The target is a cold-shock domain (CSD) protein from the Terrabacteria group, or possibly one domain of that protein. The site spans several strands, an acidic loop and a loop rich in aromatic residues, and the binder is a nanobody.

Target sequence: MVDGVCVWWSDEDGWGALRSDEVESDVFVHFSDVDMTGYRSLRAGQRVRFELEPYPRGQDGYFFRAHNVVMI

Starting nanobody: EVQLVESGGGVVQPGGSLRLSCAASGFTISDYMLYWYRQAAGIERELIAYITSGGYIYYVDSVKGRFTISRDNSENTMYLQMNSLRAEDTGLYYCARPNGSRRFAAGNIDEYLHWGQGTLVTVSS

Folding the sequences together gives this model.
């Protein structure tokens, strides 16, 4: 898994971005990929661990998408 | 000068194996996320695997279990071990690294990568 930090999150849209020193660009994260009980969300500054997958042809301007995101 | 030179391609029968090399110069491979792409005739380059600077490895489903990415920092070289090769693996194989660090990417990732010249893999009976 990759370690990173949430850099922003939109509760309205249910998604945001993660950042990691070992990945060359920010990583898209959707609430459905956040592994937690209850309402699934992140906040800026939250440290996380995640699986890194490609997000080819992403319309959001991201090259990568996170899965199995856990708070750490 | 940043350079990536692929080698190890050739003609092999289905079920065979090849080991590709990506020799890097002008940068330290362990500082960068590195990619393997391939391109069959008449189609766009497709990602097949990557390794992050921290050593996280990803494979696309079509090669998972058959291909193994690795790197040797002392030789500044990345490898792709390809086993159980199939006709659909035929193509030109490229290694790549990012042109620089970005916080937010727009457009096609191909525009943000520094590419090698490629090495040809032909799988035919």
């Amino acid at each position: 898994m990759v370690d990173g930090v949430c850099v922003w999150w939109s509760d309205e849209d249910g998604w945001g971005a993660l950042r990691s020193d070992e990945v060359e660009s920010d990583v898209f994260v959707h609430f459905s990929d956040v592994d937690m009980t209850g309402y699934r969300s992140l906040r800026a500054g939250q440290r996380v661990r995640f699986e890194l997958e490609p997000y080819p042809r992403g319309q959001d301007g991201y090259f990568f998408r996170a899965h199995n995101v856990v708070m750490i | 000068e940043v350079q990536l030179v692929e080698s190890g391609g050739g003609v092999v029968q289905p079920g065979g194996s090849l080991r590709l090399s990506c020799a890097a110069s002008g940068f330290t491979i362990s500082d960068y996320m590195l990619y393997w792409y391939r391109q069959a005739a008449g189609i766009e380059r497709e990602l097949i695997a990557y390794i992050t600077s921290g050593g996280y490895i990803y494979y696309v489903d079509s090669v998972k279990g058959r291909f193994t990415i690795s790197r040797d920092n002392s030789e500044n070289t990345m490898y792709l071990q390809m086993n159980s090769l199939r006709a659909e693996d035929t193509g030109l194989y490229y290694c790549a690294r990012p042109n620089g660090s970005r916080r937010f990417a727009a457009g096609n990732i191909d525009e943000y990568l520094h590419w090698g010249q490629g090495t040809l893999v032909t799988v035919s009976s």

All structures are predicted, and every statement about binding is computed from their interfaces, not measured. Numbering is sequential along each chain rather than by an antibody scheme, and residues belong to the nanobody unless marked as the target's.

At the start, Y50, Y56 and Y58 of CDR2 lie along target strand E51 to P54, and T52 hydrogen-bonds to target E22. CDR3 meets the target's acidic loop at E24 and D26 and its aromatic loop at G61 to F63. Each design is made from, and compared with, the best so far, called the parent.

Design 1, Y56R/G107H, ranks far lower than the parent. Y56 had rested against target M1, V2, E51 and L52, hydrogen-bonding to E51 and the L52 backbone, whereas G107 only grazed target F63. The variant cannot be placed reliably, so the lost tyrosine is only a plausible cause.

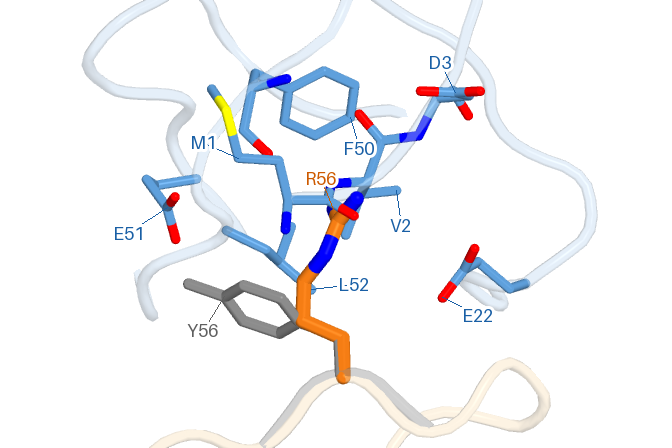
Y56R, laid onto the parent's pose, with the old side chain gray, the new one orange and target residues, including M1, V2, E51 and L52, blue. Only one of the repeated predictions is pictured each time, with dashes for its possible hydrogen bonds; only those that persist from model to model count as bonds in the text.

Design 2, G54R/F104Y/Y112F, is predicted to bind much more weakly. In the parent, G54 brushes target E22, F104 lies on target G61 and Y62, and Y112 meets target F63. No dependable complex emerges to show which mutation is responsible.

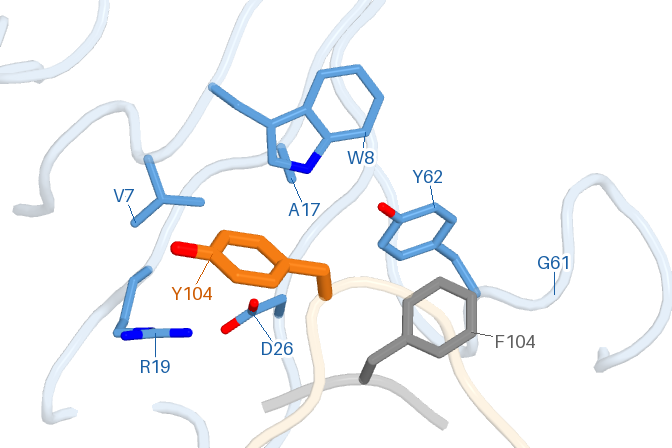
F104Y near target W8, D26, G61 and Y62.

Design 3, P98G, comes out ahead in the prediction and becomes the parent. Glycine gives up most of the proline's contact with target E24, and Y35 leaves target F64, but the N99 backbone gains a hydrogen bond to target E24. Removing the rigid ring may let CDR3 turn its backbone toward that carboxylate.

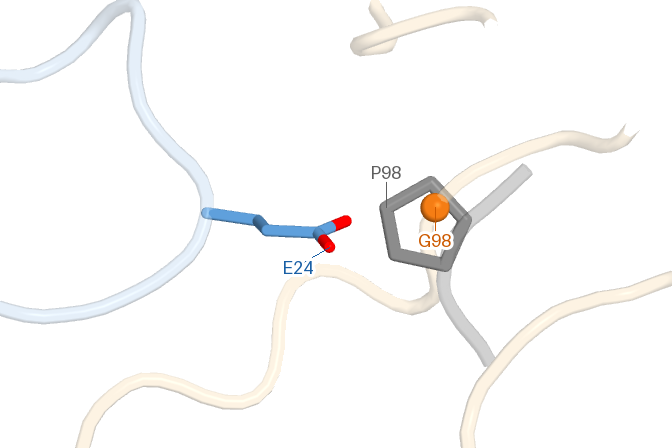
P98G beside target E24.

Design 4, Y56N/Y58I/A106V, is expected to be a much weaker binder. It removes both the Y56 ring, with its hydrogen-bonding hydroxyl, and the Y58 ring that covered target E53 and P54; A106 had no consistent contact. The new pose is uncertain, but stripping aromatic surface from CDR2 is a likely cost.

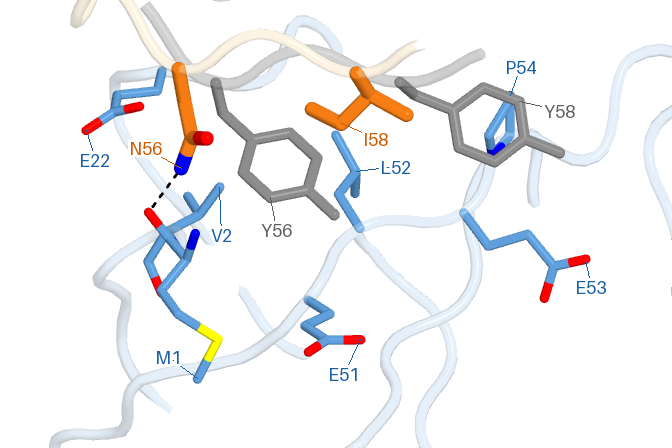
Y56N and Y58I along target E51, L52, E53 and P54.

With G54S/S101D, design 5 is predicted to bind worse. S54 gains a hydrogen bond to target E22, D101 skims target E24 but no longer S25, and M33 shifts from target V23 to E24. An added negative charge beside the acidic loop may outweigh the new bond, though neither mutation is tested alone.

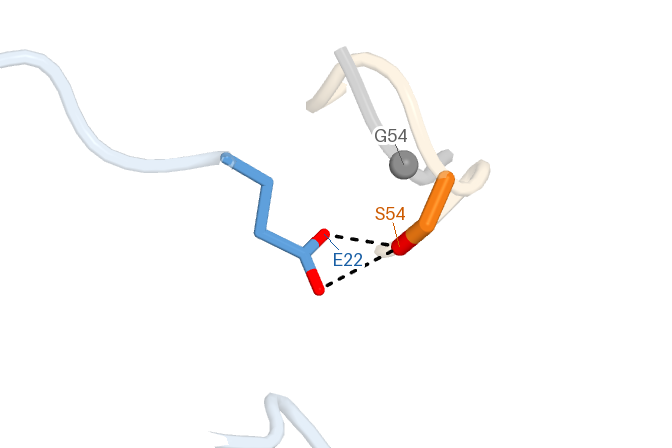
G54S next to target E22.

Design 6, Y58W/R102Y, ranks higher, and both mutations are carried forward. W58 stays on target P54 but leaves E53. R102 had formed a salt bridge with target D21 and a hydrogen bond to the target S20 backbone, while sitting near the like charge of target R19; Y102 only brushes target E24 to D26. A broader ring over the proline or relief of repulsion could explain the gain.

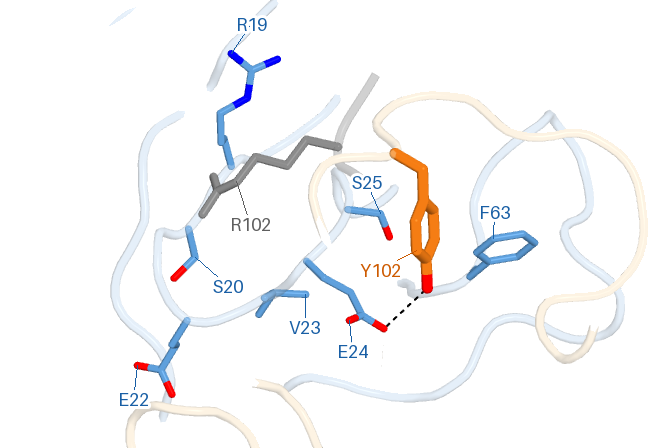
R102Y among target R19, S20, E24 and S25.

Design 7, F104R, ranks level with the parent and is not kept. Arginine retains the contact with target Y62, adds target G61 and hydrogen-bonds to the target D60 backbone, while R103 gains a main-chain bond with target D26. These extra contacts bring no evident net benefit.

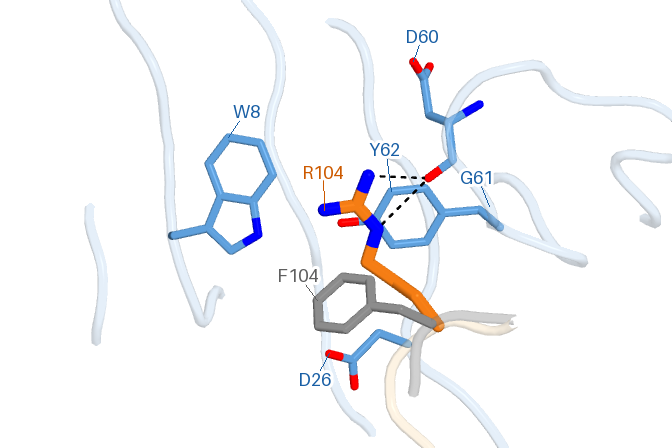
F104R beside target D60, G61 and Y62.

Design 8, T52H/W58N/N108D, falls far behind in the prediction, with no trustworthy pose. T52 had fitted against target E22 and hydrogen-bonded to it, W58 had covered target P54, and N108 had scarcely reached target F63. The two CDR2 mutations disturb more contact and seem the likelier causes.

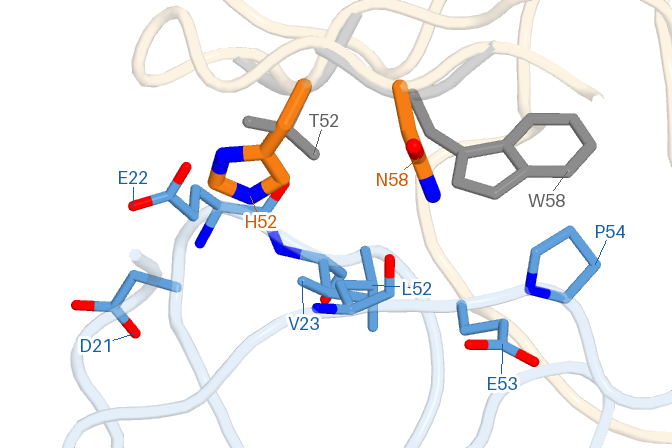
T52H and W58N, laid onto the parent's pose, near target E22 and P54.

For design 9, W58I/F104V, predicted binding is much weaker. I58 touches target L52 and P54, and V104 moves from target Y62 to G61. L47 and I109 reach target P56, and A105 forms a backbone bond with target G61. However, Y50 loses its bond to the target L52 backbone and Y56 parts from target E51, suggesting that CDR2 sits less well on the strand.

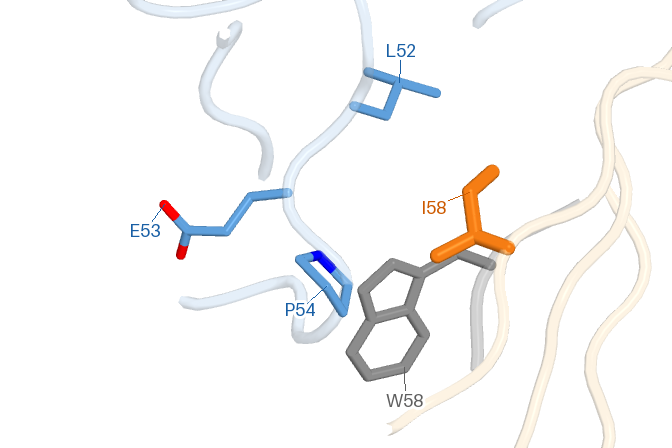
W58I against target L52, E53 and P54.

Design 10, Y50F, is predicted to bind about as well as the parent, which is retained. Phenylalanine cannot hydrogen-bond to the target L52 backbone but still covers target L52, P54 and F64. The ring therefore appears to matter more than the hydroxyl.

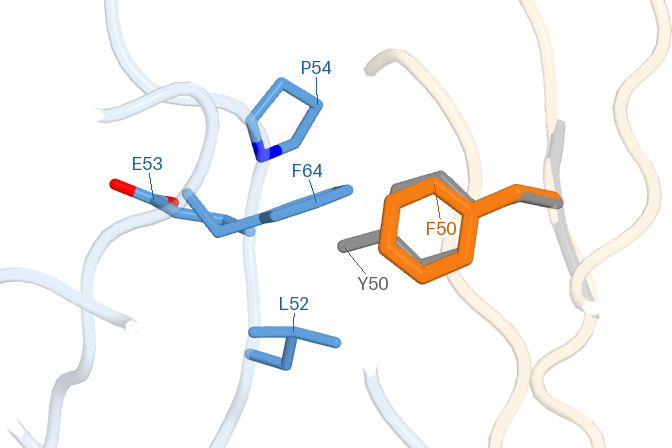
Y50F against target L52, P54 and F64.

Design 11, Y56S/Y102R/G107A, ranks much lower. Serine replaces the whole Y56 network with a hydrogen bond to the target M1 backbone. R102 remains at the fringe of the acidic loop, and both A107 and A105 lose touch with target F63. The missing tyrosine is the most conspicuous change, though its effect is not isolated.

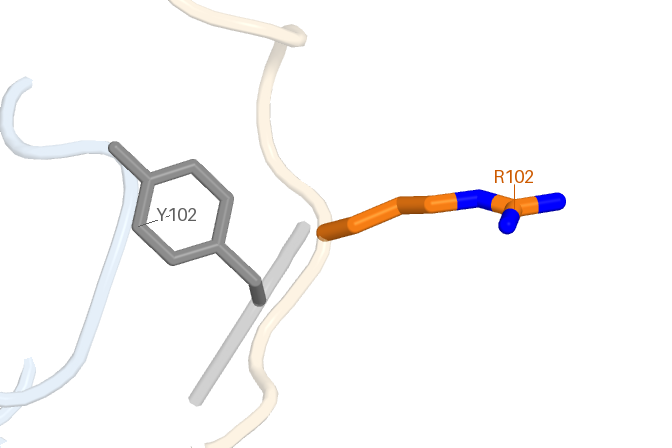
Y102R, with the parent laid onto the new pose and no target residue close enough to draw.

Design 12, T52R/G55A/G100E, is predicted to bind far worse and adopts no reliable pose. T52 had bonded to target E22, while G55 and G100 lightly touched target E22 and E24, respectively. Arginine may be too large for the threonine's place despite its complementary charge, and glutamate may repel the acidic loop.

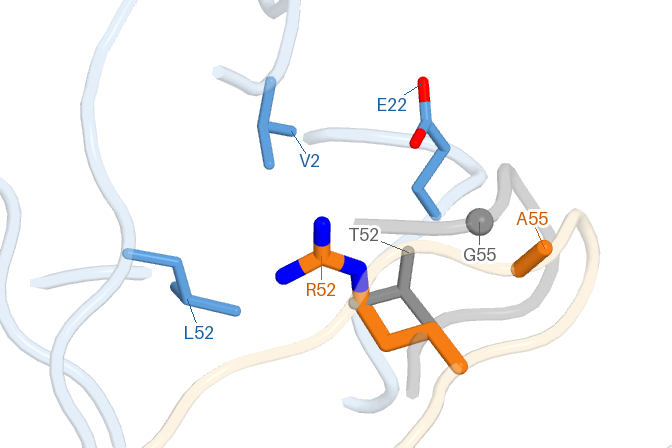
T52R and G55A near target V2, E22 and L52.

Design 13, G98N/R103D, comes out far behind in the prediction. N98 gains packing and a hydrogen bond with target E24, and F104 replaces A105 on target F63. Position 103 has no steady partner before or after, so the contacts do not explain the drop; longer-range repulsion between aspartate and the acidic loop might.

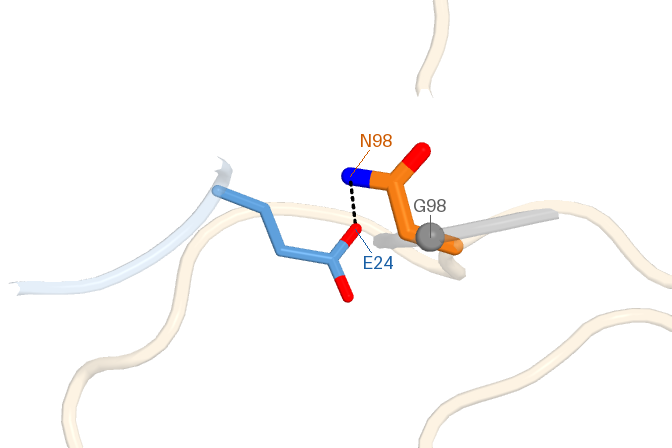
G98N beside target E24.

Design 14, F104Y, leaves predicted binding essentially unchanged and is not adopted. Either ring rests on target Y62, and the hydroxyl finds no partner. This suggests that F104Y alone did not cause the drop in design 2, although the parent differed.

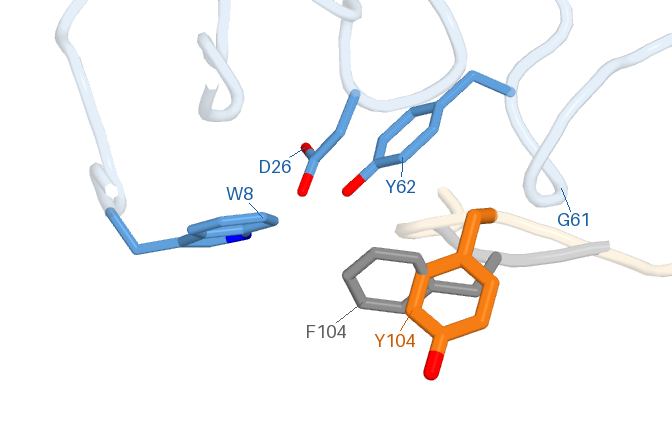
F104Y with target W8, D26, G61 and Y62.

Design 15, T52H/N108I/I109L, is expected to be a far weaker binder. It alters the T52 bond to target E22, the glancing contact of N108 with target F63, and the fit of I109 against target F63 and F64. As in design 8, which shares T52H, the nanobody cannot be positioned with confidence.

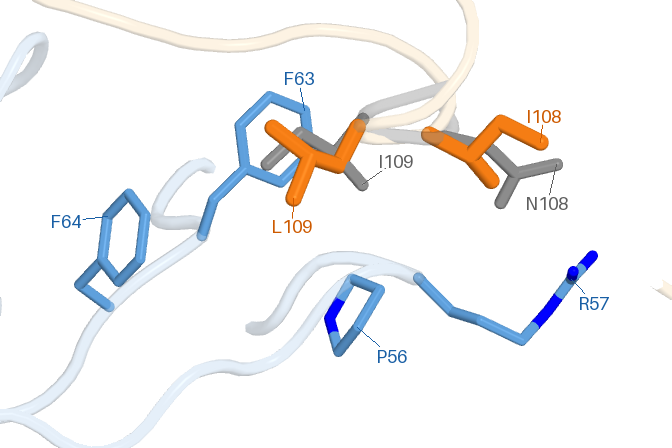
I109L and N108I near target P56, R57, F63 and F64.

Design 16, N108D, ranks about the same, and the parent stands. Aspartate, like asparagine, merely skims target F63. Its neutrality here points to the CDR2 mutations as the source of the loss in design 8.

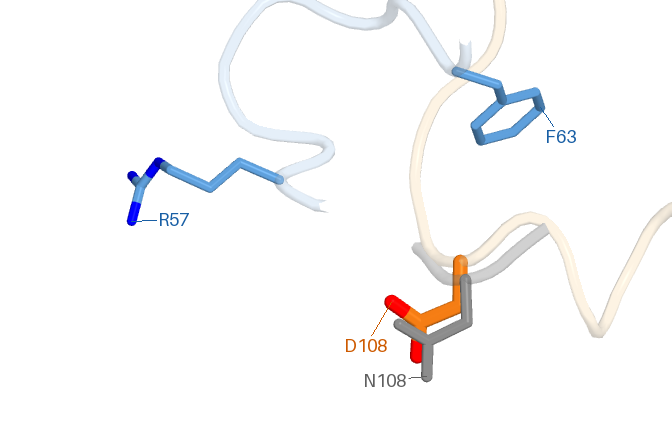
N108D near target R57 and F63.

Design 17, T52H/N108W, is predicted to bind much more weakly, again without a credible pose. Tryptophan adds bulk at the margin of target F63, but histidine is the change shared with designs 8 and 15. Its ring may not fit where the small threonine meets target E22.

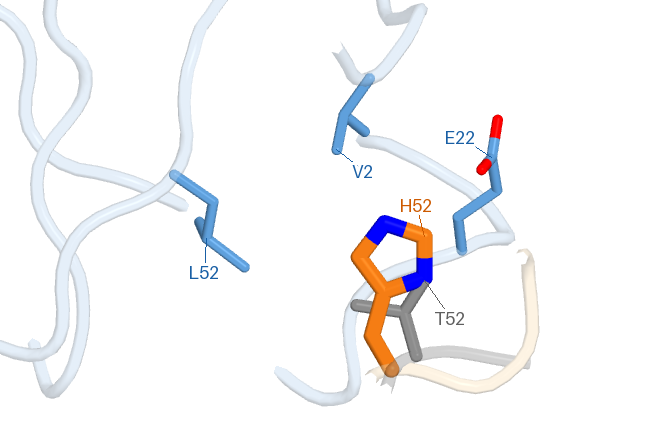
T52H beside target V2, E22 and L52.

Design 18, W58M/F104L/I109L, ranks far lower. M58 still reaches target P54, but L104 loses target Y62, and L109 keeps target F63 while losing F64. A new contact between S53 and target E22 apparently cannot offset the thinner packing on these aromatic residues.

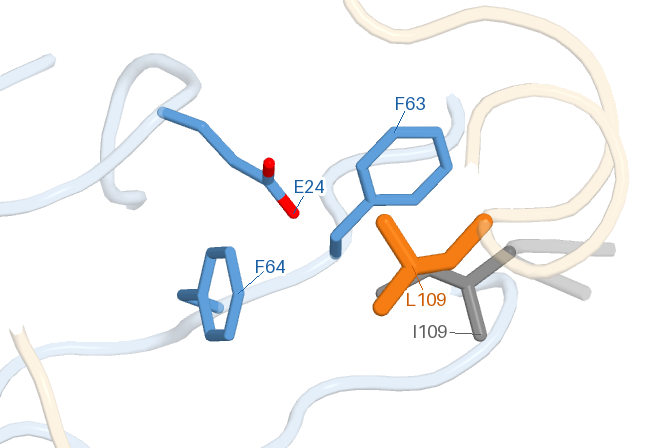
I109L near target E24, F63 and F64.

Design 19, Y50F/F104R/A105G, is predicted to bind more tightly and is kept. F50 preserves the ring contacts without the hydroxyl bond, and R104 lies on target G61 and Y62 and bonds to the target D60 backbone. G105 trades packing on target F63 for a main-chain bond with target G61, and R103 gains one with target D26. Since Y50F and F104R were each neutral alone, the gain may come from A105G or from the combination.

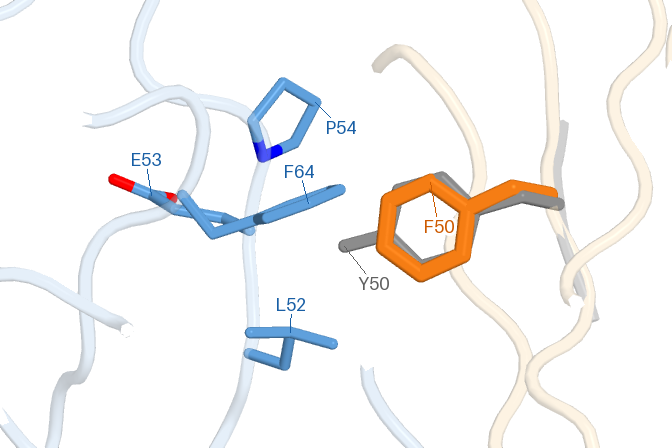
Y50F with target L52, E53, P54 and F64.

The best design overall is design 19, which carries Y50F/Y58W/P98G/R102Y/F104R/A105G. It ranks far higher than the starting nanobody, and its interface is predicted with confidence.

Final nanobody: EVQLVESGGGVVQPGGSLRLSCAASGFTISDYMLYWYRQAAGIERELIAFITSGGYIWYVDSVKGRFTISRDNSENTMYLQMNSLRAEDTGLYYCARGNGSYRRGAGNIDEYLHWGQGTLVTVSS

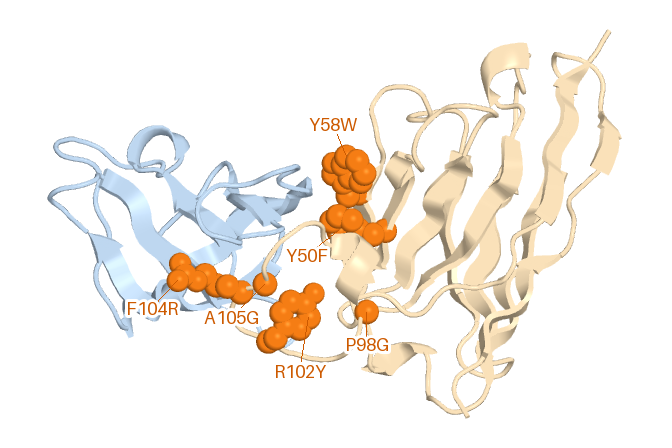
The final complex, with the target pale blue, the nanobody pale orange and side chains that differ from the start as orange spheres.

The predictions favor an aromatic CDR2 face over target E51 to P54: phenylalanine or tyrosine at 50, tyrosine at 56 and a large ring such as tryptophan at 58. Beside it, the small, polar T52 suits target E22, while M33 and Y35 span target E24 and F64. In CDR3 they favor glycine at 98 and, in combination with other changes, tyrosine at 102 and glycine at 105, with backbone hydrogen bonds to target E24, D26 and G61. Position 104 accepts an aromatic residue or arginine that reaches target Y62, and I109 and Y112 cover target F63.

The predictions disfavor designs with nonaromatic residues at 56 or 58, bulky ones at 52, valine or leucine at 104, or acidic residues at 100, 101 or 103 near the acidic loop. Each of these cautions is inferred from mutations made in combination.